The starting design is a nanobody against 6-phosphogluconolactonase from an unclassified Candidatus Saccharibacteria organism.

Target sequence (possibly one domain of the protein): MNSLQIFENKQDLANEAAKRAVDILQEATLQYGSATWVLAGGTTPELAYKVIATTYLDSLDWSKVMFVMGDERIAPLTSSDNNWHAAEAALLRHIPDATFLRPKSDQSAEVARDDYIMQLESLPKNASGQPRLDLVWLGVGEDGHTLSLFPGHPDFTQTDRLVIAVHNSPKPPSNRISLTLHALMSAEYCDILAAGEGKADALSQALQPDNLLPIAQAARATSASWLIDTAAASRLT

Starting nanobody: QVQLQESGGGLVQAGGSLRLSCAASGNISSNYPMGWYRQAPGKEREFVAAIFRGDTTNYADSVKGRFTISRDNAKNTVYLQMNSLKPEDTAVYYCASISLGYWGQGTQVTVSS

Predicted starting complex, target first:
């Protein structure tokens, strides 16, 4: 069963997420000689990136870490909508020795998708031949989406591709690329980060057995740990 | 402009060896992950080998143990040593700067039985 931790506030959540990330990545570099971390956008991951940049910058050999983005908006590379740009500002600019597998978000979704699949296929593999994802961070949308896998968009459950192009996203920008549930199945660890009362309805549904929201399916596929704050837990019983 | 130039391809008998080279302009080979991909006739391009910062390497299962990727940062050059070649290794081999998306023109490797 997935674990659930409830934190008093968003900062306490971010502090634990940051510590867990560093510990998981360090263990992977010791065990495998490398670590692959799938990043998330959003204000909670950004706060945790800043904790790493201020507290844990010297805790890892970052030259052994490969960074991947779980989903990306098709938008200019410096747009405020760009997940990578936000992660770079908060953390990645401080660790130039790492490997950055950045989506080509300034291309069409189809070009960016095909390019990102080729980048991911170069990553170190697990025993089944899939890219080994040592840590995956997932966020939760108020509608229960994660990555850019939205309710009512069944394509994410019916593909063995690592990356899909997403059009007509319910939230702007409408064009995106996203890792798939198939890609996530190789995750060694997955942490779901959700803060704020706006997430409470989605979380109360997603934690029900056999729920079909994208985040619920991703949580089962990865045996994820849920890291949420009291506001996001406000509708749990 | 970044240019990647492959060399060292050719015809070789099964069981033989070849060494491919990829000369990169600038400091690309030391600063970015570099890799080799290949495309056989009628097939999609597939991953062969990668070398990352920190000297981490990765190989497709079909070549593991037979192929070795390496680099010489002083020469801005990436190598693929291919041993124990098989007819199924016949393909056009492409050098790539994986994260930057630059590709070479490709070099033909043909392994005769």
């Amino acid at each position: 069963m997935n674990s659930l931790q409830i934190f008093e506030n968003k900062q306490d959540l971010a502090n634990e997420a940051a510590k867990r990330a560093v510990d998981i990545l360090q263990e992977a570099t010791l065990q495998y000689g490398s670590a692959t971390w799938v990043l998330a956008g959003g204000t909670t991951p950004e706060l945790a990136y800043k904790v790493i940049a201020t507290t844990y910058l010297d805790s890892l050999d970052w030259s052994k870490v490969m960074f991947v983005m779980g989903d990306e908006r098709i938008a200019p590379l410096t747009s405020s909508d760009n997940n990578w740009h936000a992660a770079e500002a908060a953390l990645l600019r401080h660790i130039p020795d790492a490997t950055f597998l950045r989506p080509k978000s300034d291309q069409s979704a189809e070009v960016a998708r095909d390019d990102y699949i080729m980048q991911l296929e170069s990553l170190p593999k697990n025993a089944s031949g899939q890219p080994r994802l040592d840590l995956v961070w997932l966020g939760v949308g108020e509608d229960g989406h994660t990555l850019s896998l939205f309710p009512g968009h069944p394509d994410f459950t019916q593909t063995d591709r690592l990356v899909i192009a997403v059009h007509n996203s319910p939230k702007p920008p409408s064009n995106r690329i996203s890792l798939t549930l198939h890609a996530l199945m190789s995750a060694e660890y997955c942490d779901i980060l959700a803060a704020g009362e706006g997430k409470a309805d989605a979380l109360s549904q997603a934690l029900q057995p056999d729920n079909l929201l994208p985040i619920a399916q991703a949580a089962r596929a990865t045996s994820a740990s849920w890291l949420i704050d009291t506001a996001a837990a406000s509708r749990l019983t | 402009q970044v240019q990647l130039q492959e060399s060292g391809g050719g015809l070789v008998q099964a069981g033989g060896s070849l060494r491919l080279s990829c000369a990169a302009s600038g400091n690309i080979s030391s600063n970015y992950p570099m890799g080799w991909y290949r495309q056989a006739p009628g097939k999609e391009r597939e991953f062969v080998a990668a070398i990352f910062r920190g000297d981490t390497t990765n190989y497709a299962d079909s070549v593991k143990g037979r192929f070795t990727i390496s680099r010489d940062n002083a020469k801005n050059t990436v190598y693929l040593q291919m041993n124990s070649l098989k007819p199924e290794d016949t393909a056009v081999y492409y050098c790539a700067s994986i994260s930057l998306g630059y590709w070479g023109q490709g070099t033909q490797v043909t392994v005769s039985s």

Numbering runs sequentially along each chain, not by an antibody scheme. All structures and outcomes here are computed, and none has been measured in an experiment.

The nanobody's framework residues Tyr37, Arg45, Phe47 and Trp103 lie against the target helix bearing Met118, Glu121 and Ser122. CDR2 spans the neighboring strands and loops, from target Asp97 across Met66 to Pro124. CDR1 touches target Thr99, while CDR3 reaches Gln119, Ser122 and Lys104. Each design is compared with the reference, the best design so far.

## Pro33→Val

Pro33→Val in CDR1 gives a poorer predicted binder. The proline rests against target Thr99, but the valine design has no reliable modelled pose, so its contacts cannot be compared. Valine is similarly sized and nonpolar, yet lacks the ring that restrains the backbone, which may matter here.

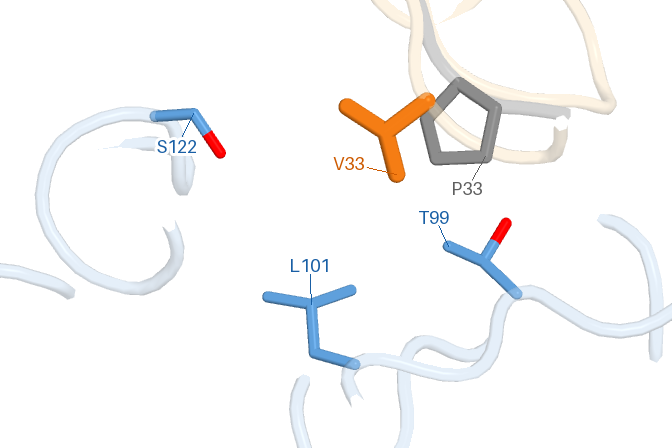
Pro33→Val beside target Thr99, Leu101 and Ser122, with the old side chain gray, the new one orange and target residues blue. Here and below, any dashes link polar atoms that lie close in one sampled model; the description keeps to bonds found in a majority of the models.

## Leu100→Glu

With Leu100→Glu in CDR3, the nanobody is predicted to bind much more tightly. Both side chains only graze target Lys104, so direct contacts do not explain the gain. A carboxylate near that lysine may offer longer-range attraction, and it tolerates water better than leucine. This design becomes the reference.

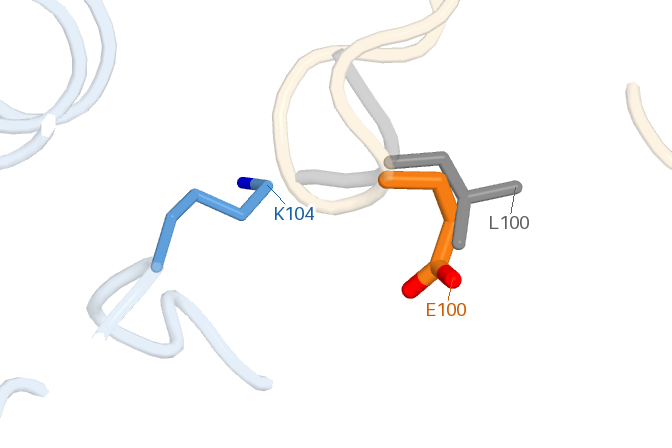
Leu100→Glu next to target Lys104.

## Gly101→Ala

Gly101→Ala, at the next CDR3 position, is predicted to bind more weakly. Glycine brushes target Lys104, and alanine adds only a glancing contact with Asp115. The loop may need a backbone shape that glycine adopts more easily, so Gly101 stays.

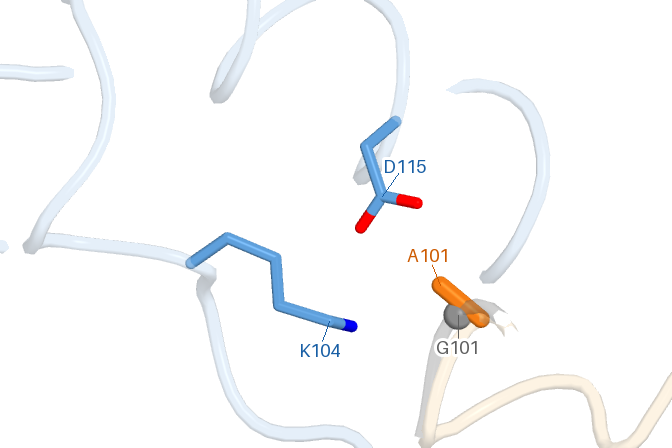
Gly101→Ala near target Lys104 and Asp115.

## Asn58→Tyr

The CDR2 mutation Asn58→Tyr makes a much poorer predicted binder. Asparagine hydrogen-bonds to the backbone of target Ser122 and Leu123 and lies against Leu123 and Pro124. The tyrosine design cannot be placed with confidence. A long aromatic side chain probably cannot reproduce the small amide's close fit at the helix end.

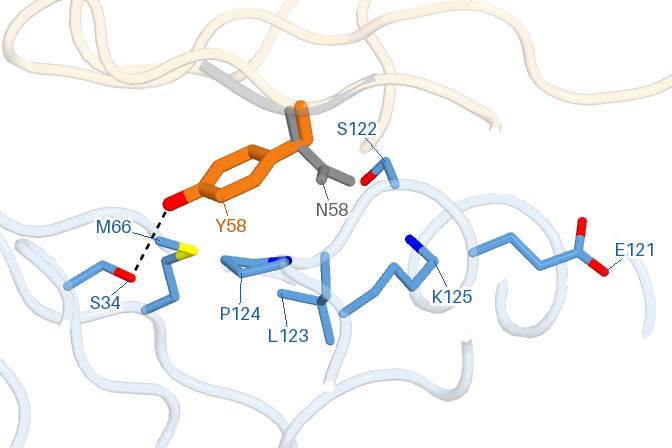
Asn58→Tyr among target residues including Ser122, Leu123 and Pro124.

## Thr56→Val

Thr56→Val in CDR2 yields a better predicted binder. Valine keeps threonine's contacts with target Ser34 and Met66 and adds Lys64. The backbone of nanobody Gly54 gains a hydrogen bond to that lysine, while nanobody Tyr37 loses its bond to the target Met118 backbone. Exchanging a hydroxyl for a methyl plausibly suits the nonpolar methionine. Val56 joins Glu100 in the reference.

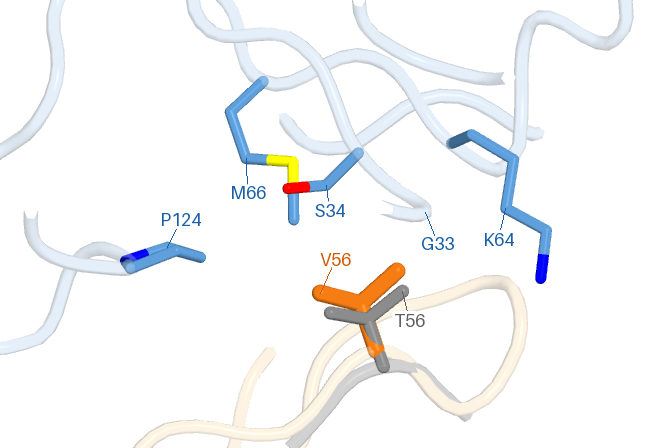
Thr56→Val with target residues including Ser34, Lys64 and Met66.

## Arg53→Leu

After Arg53→Leu in CDR2, the design is predicted to bind more weakly. Arginine hydrogen-bonds to the target Pro96 backbone and lies along Asp97, Ala98 and Thr99. Leucine touches Ser63, Asp97 and Ala98, but can neither donate that bond nor complement the aspartate's charge, which likely accounts for the loss. Nanobody Phe52 and Val56 also shed contacts, although Tyr37 recovers its hydrogen bond. The arginine is kept.

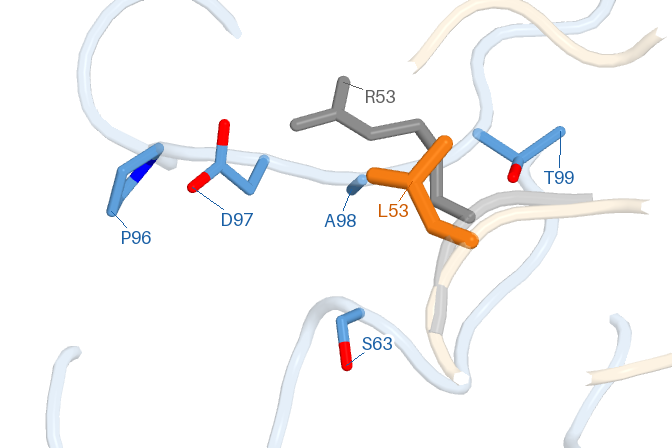
Arg53→Leu near target Ser63, Pro96, Asp97, Ala98 and Thr99.

## Phe52→Tyr

Phe52→Tyr, also in CDR2, is a far poorer predicted binder. Phenylalanine nestles among target Met66, Ser122, Leu123 and Pro124. Tyrosine contacts Met66 and Thr99, and trades the other packing for hydrogen bonds to Ser122 and the backbone of Ser122 and Leu123. These may not repay the cost of stripping water from a hydroxyl and fitting it into the site.

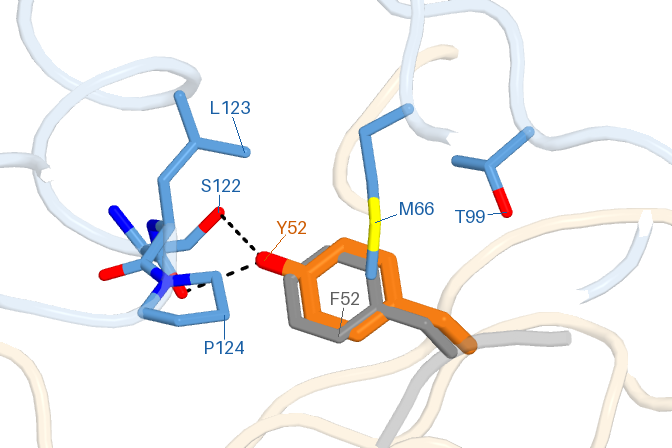
Phe52→Tyr amid target Met66, Thr99, Ser122, Leu123 and Pro124.

## Ile98→Asp

A nanobody carrying Ile98→Asp in CDR3 is predicted to bind far more weakly. Isoleucine's packing against target Gln119 and Ser122 disappears. Aspartate forms a salt bridge and a backbone hydrogen bond with target Lys104, but also sits near the negatively charged Asp115. Lost packing and repulsion seem to outweigh these gains, even with new bonds from nanobody Asn31 to the target backbone.

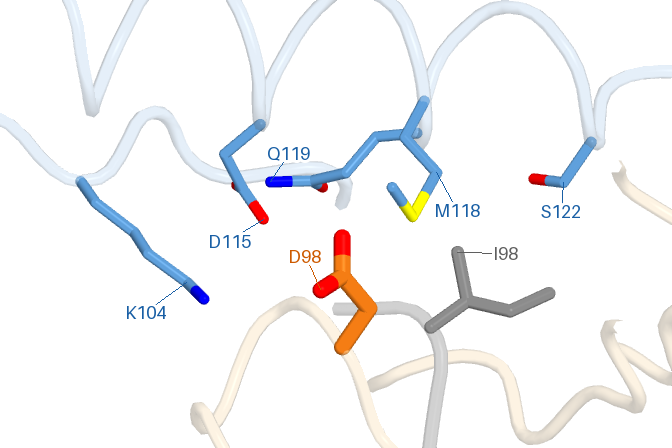
Ile98→Asp with target Lys104, Asp115, Met118, Gln119 and Ser122.

## Asn31→Met

Asn31→Met in CDR1 produces a better predicted binder. Neither residue touches the target consistently, so the effect is presumably indirect. Nanobody Tyr37, Arg53 and Ser99 gain hydrogen bonds to the backbone of target Met118, Ala98 and Phe100, respectively, while Arg53 stops packing against Thr99. The contacts do not show how methionine brings this about. Met31 is carried into the reference.

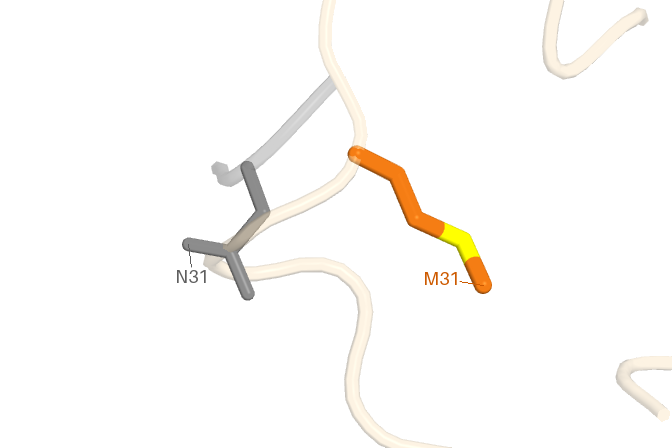
Asn31→Met, with no target residue close enough to be drawn.

## Pro33→Ala

Pro33→Ala in CDR1 is predicted to bind more weakly than the reference. Proline now contacts both target Thr99 and Leu101, whereas alanine only skims Leu101. Nanobody Tyr32 picks up target Thr99 and Phe100, but Tyr37, Phe52 and Arg53 each lose an interaction. As with valine, the missing ring may let the loop settle differently.

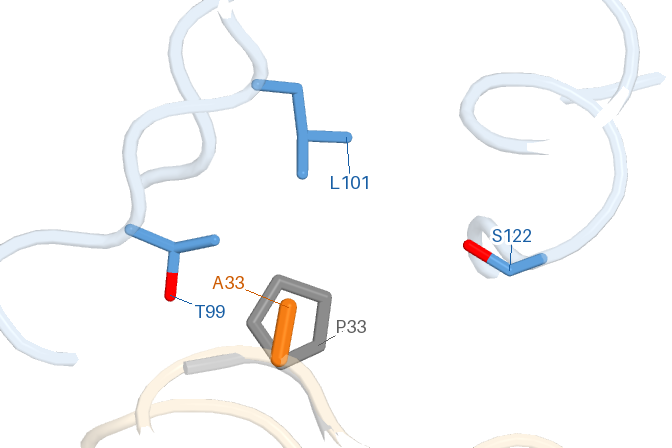
Pro33→Ala beside target Thr99, Leu101 and Ser122.

## Val56→His

The design with Val56→His in CDR2 is a poorer predicted binder. Of valine's target partners, histidine keeps Ser34 and loses Lys64 and Met66. Nanobody Pro33 and Phe52 also let go of target Thr99, and Arg53 swaps packing on Ala98 for a bond to the Asp97 backbone. A flat, polar ring appears to fit this patch less well than a branched hydrocarbon.

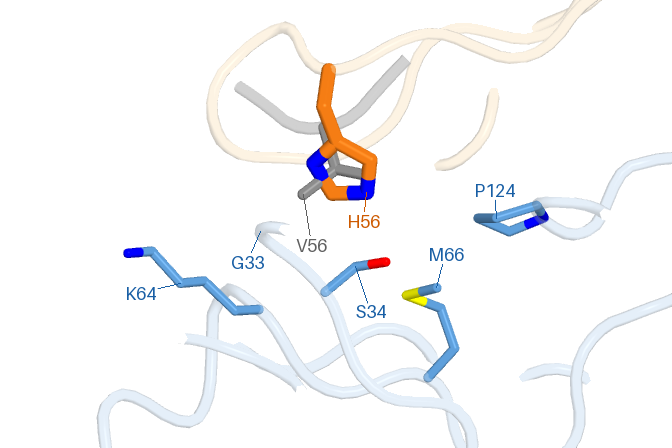
Val56→His with target residues including Ser34, Lys64 and Met66.

## Ala50→Met

Ala50→Met in CDR2 leaves the nanobody a poorer predicted binder. Alanine hardly reaches target Ser122. Methionine presses against it, but nanobody Phe52 loses its own contact with that serine, which suggests crowding. The backbone of nanobody Ile98 also gains a hydrogen bond to target Lys104. The reference retains Ala50.

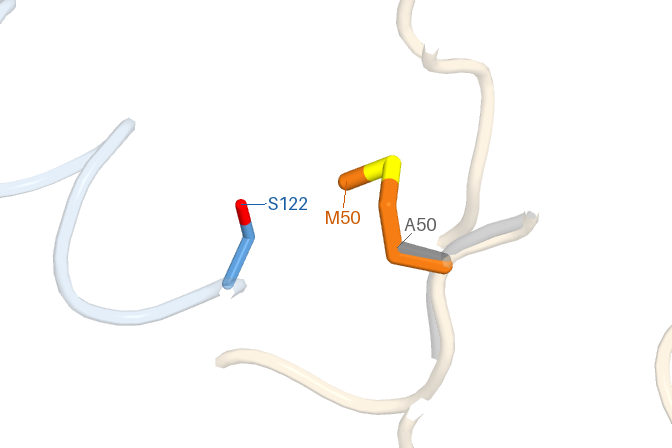
Ala50→Met facing target Ser122.

## Val56→Ile

Val56→Ile in CDR2 is predicted to bind about as tightly as the reference. Isoleucine touches the same target residues, Ser34, Lys64 and Met66. The site seems to accept either branched nonpolar side chain without rewarding the extra carbon, and valine stays.

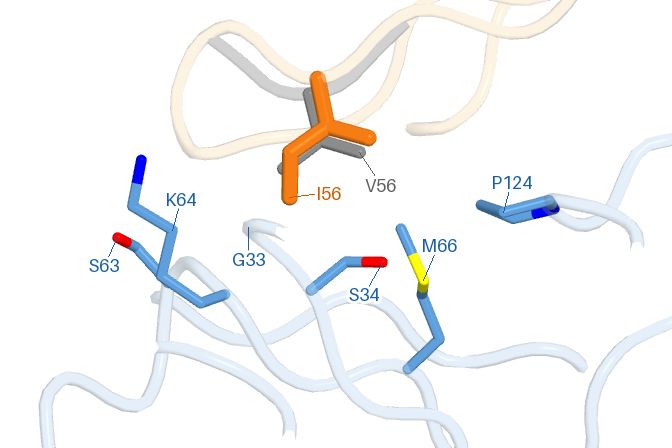
Val56→Ile near target residues including Ser34, Lys64 and Met66.

## Phe52→Tyr with Met31 present

Phe52→Tyr, this time in the reference carrying Met31, is again predicted to bind much more weakly. Tyrosine preserves the packing against target Met66, Thr99 and Pro124, while packing on Ser122 and Leu123 gives way to hydrogen bonds as before. The repeat supports the idea that the hydroxyl is costly here even when it finds partners.

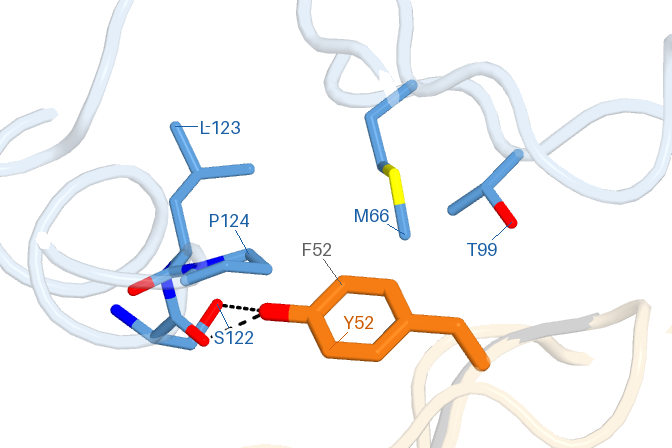
Phe52→Tyr with target Met66, Thr99, Ser122, Leu123 and Pro124.

## Ala50→His

Ala50→His in CDR2 results in a much poorer predicted binder. Histidine packs against and hydrogen-bonds to target Ser122, which alanine only brushes. As with methionine, nanobody Phe52 loses that serine and Ile98 gains a backbone bond to target Lys104. Nanobody Pro33 also loses target Thr99, and Tyr37 its bond to Met118. A rigid ring may be harder to accommodate than a flexible chain.

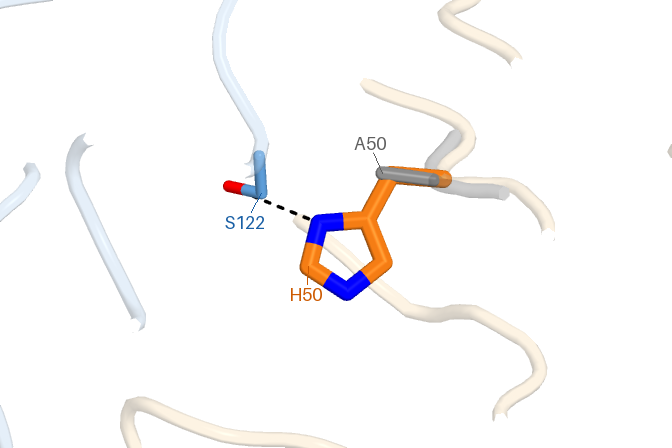
Ala50→His facing target Ser122.

## Pro33→Gly

With Pro33→Gly in CDR1, the design is predicted to bind far more weakly. Proline's contacts with target Thr99 and Leu101 vanish, and glycine makes no lasting ones. Nanobody Tyr32 again meets target Thr99 and Phe100, while Phe52 loses Leu123 and Pro124, and Arg53 its bond to Ala98. Glycine removes both packing surface and backbone restraint, which may explain the larger penalty.

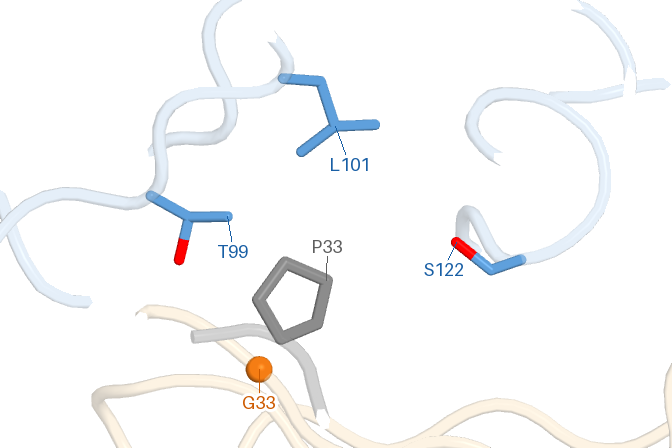
Pro33→Gly beside target Thr99, Leu101 and Ser122.

## The final design and what the target wants

The best design combines Leu100→Glu, Thr56→Val and Asn31→Met. It is predicted to bind much more tightly than the starting nanobody, and its interface is modelled with confidence.

Final nanobody: QVQLQESGGGLVQAGGSLRLSCAASGNISSMYPMGWYRQAPGKEREFVAAIFRGDVTNYADSVKGRFTISRDNAKNTVYLQMNSLKPEDTAVYYCASISEGYWGQGTQVTVSS

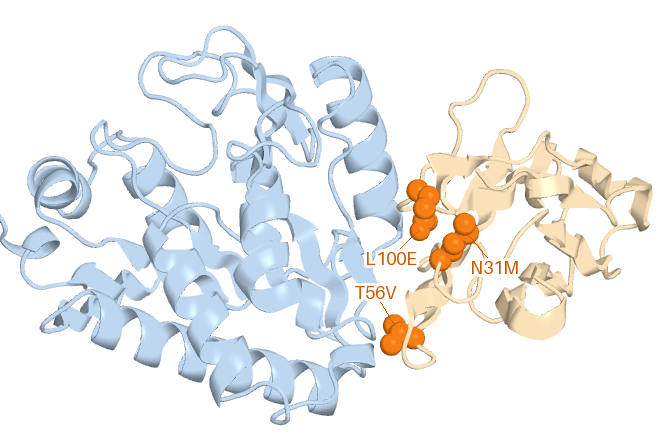
The final complex, with the target pale blue, the nanobody pale orange and the side chains that differ from the start shown as orange spheres.

The predictions favor an interface built around CDR2. It needs phenylalanine at 52 between target Met66 and Pro124, arginine at 53 along Pro96 to Ala98, and asparagine at 58 to bond with the backbone of Ser122 and Leu123. Nanobody position 56 prefers valine or isoleucine against target Ser34, Lys64 and Met66, and position 50 should stay small. Framework Tyr37, Phe47 and Trp103 cover the target helix, though they were never varied.

In the nanobody's other loops, the predictions favor proline at 33 against target Thr99 and Leu101, nonpolar isoleucine at 98 against Gln119, and glycine at 101. Glutamate at 100 and methionine at 31 help despite making little or no direct contact.

The changes to avoid are bulk at nanobody positions 50 and 58, a hydroxyl at 52, loss of the polar, charged group at 53, histidine at 56, and an acid at 98 near target Asp115. On this surface, a new hydrogen bond or salt bridge is not predicted to pay when it displaces existing packing.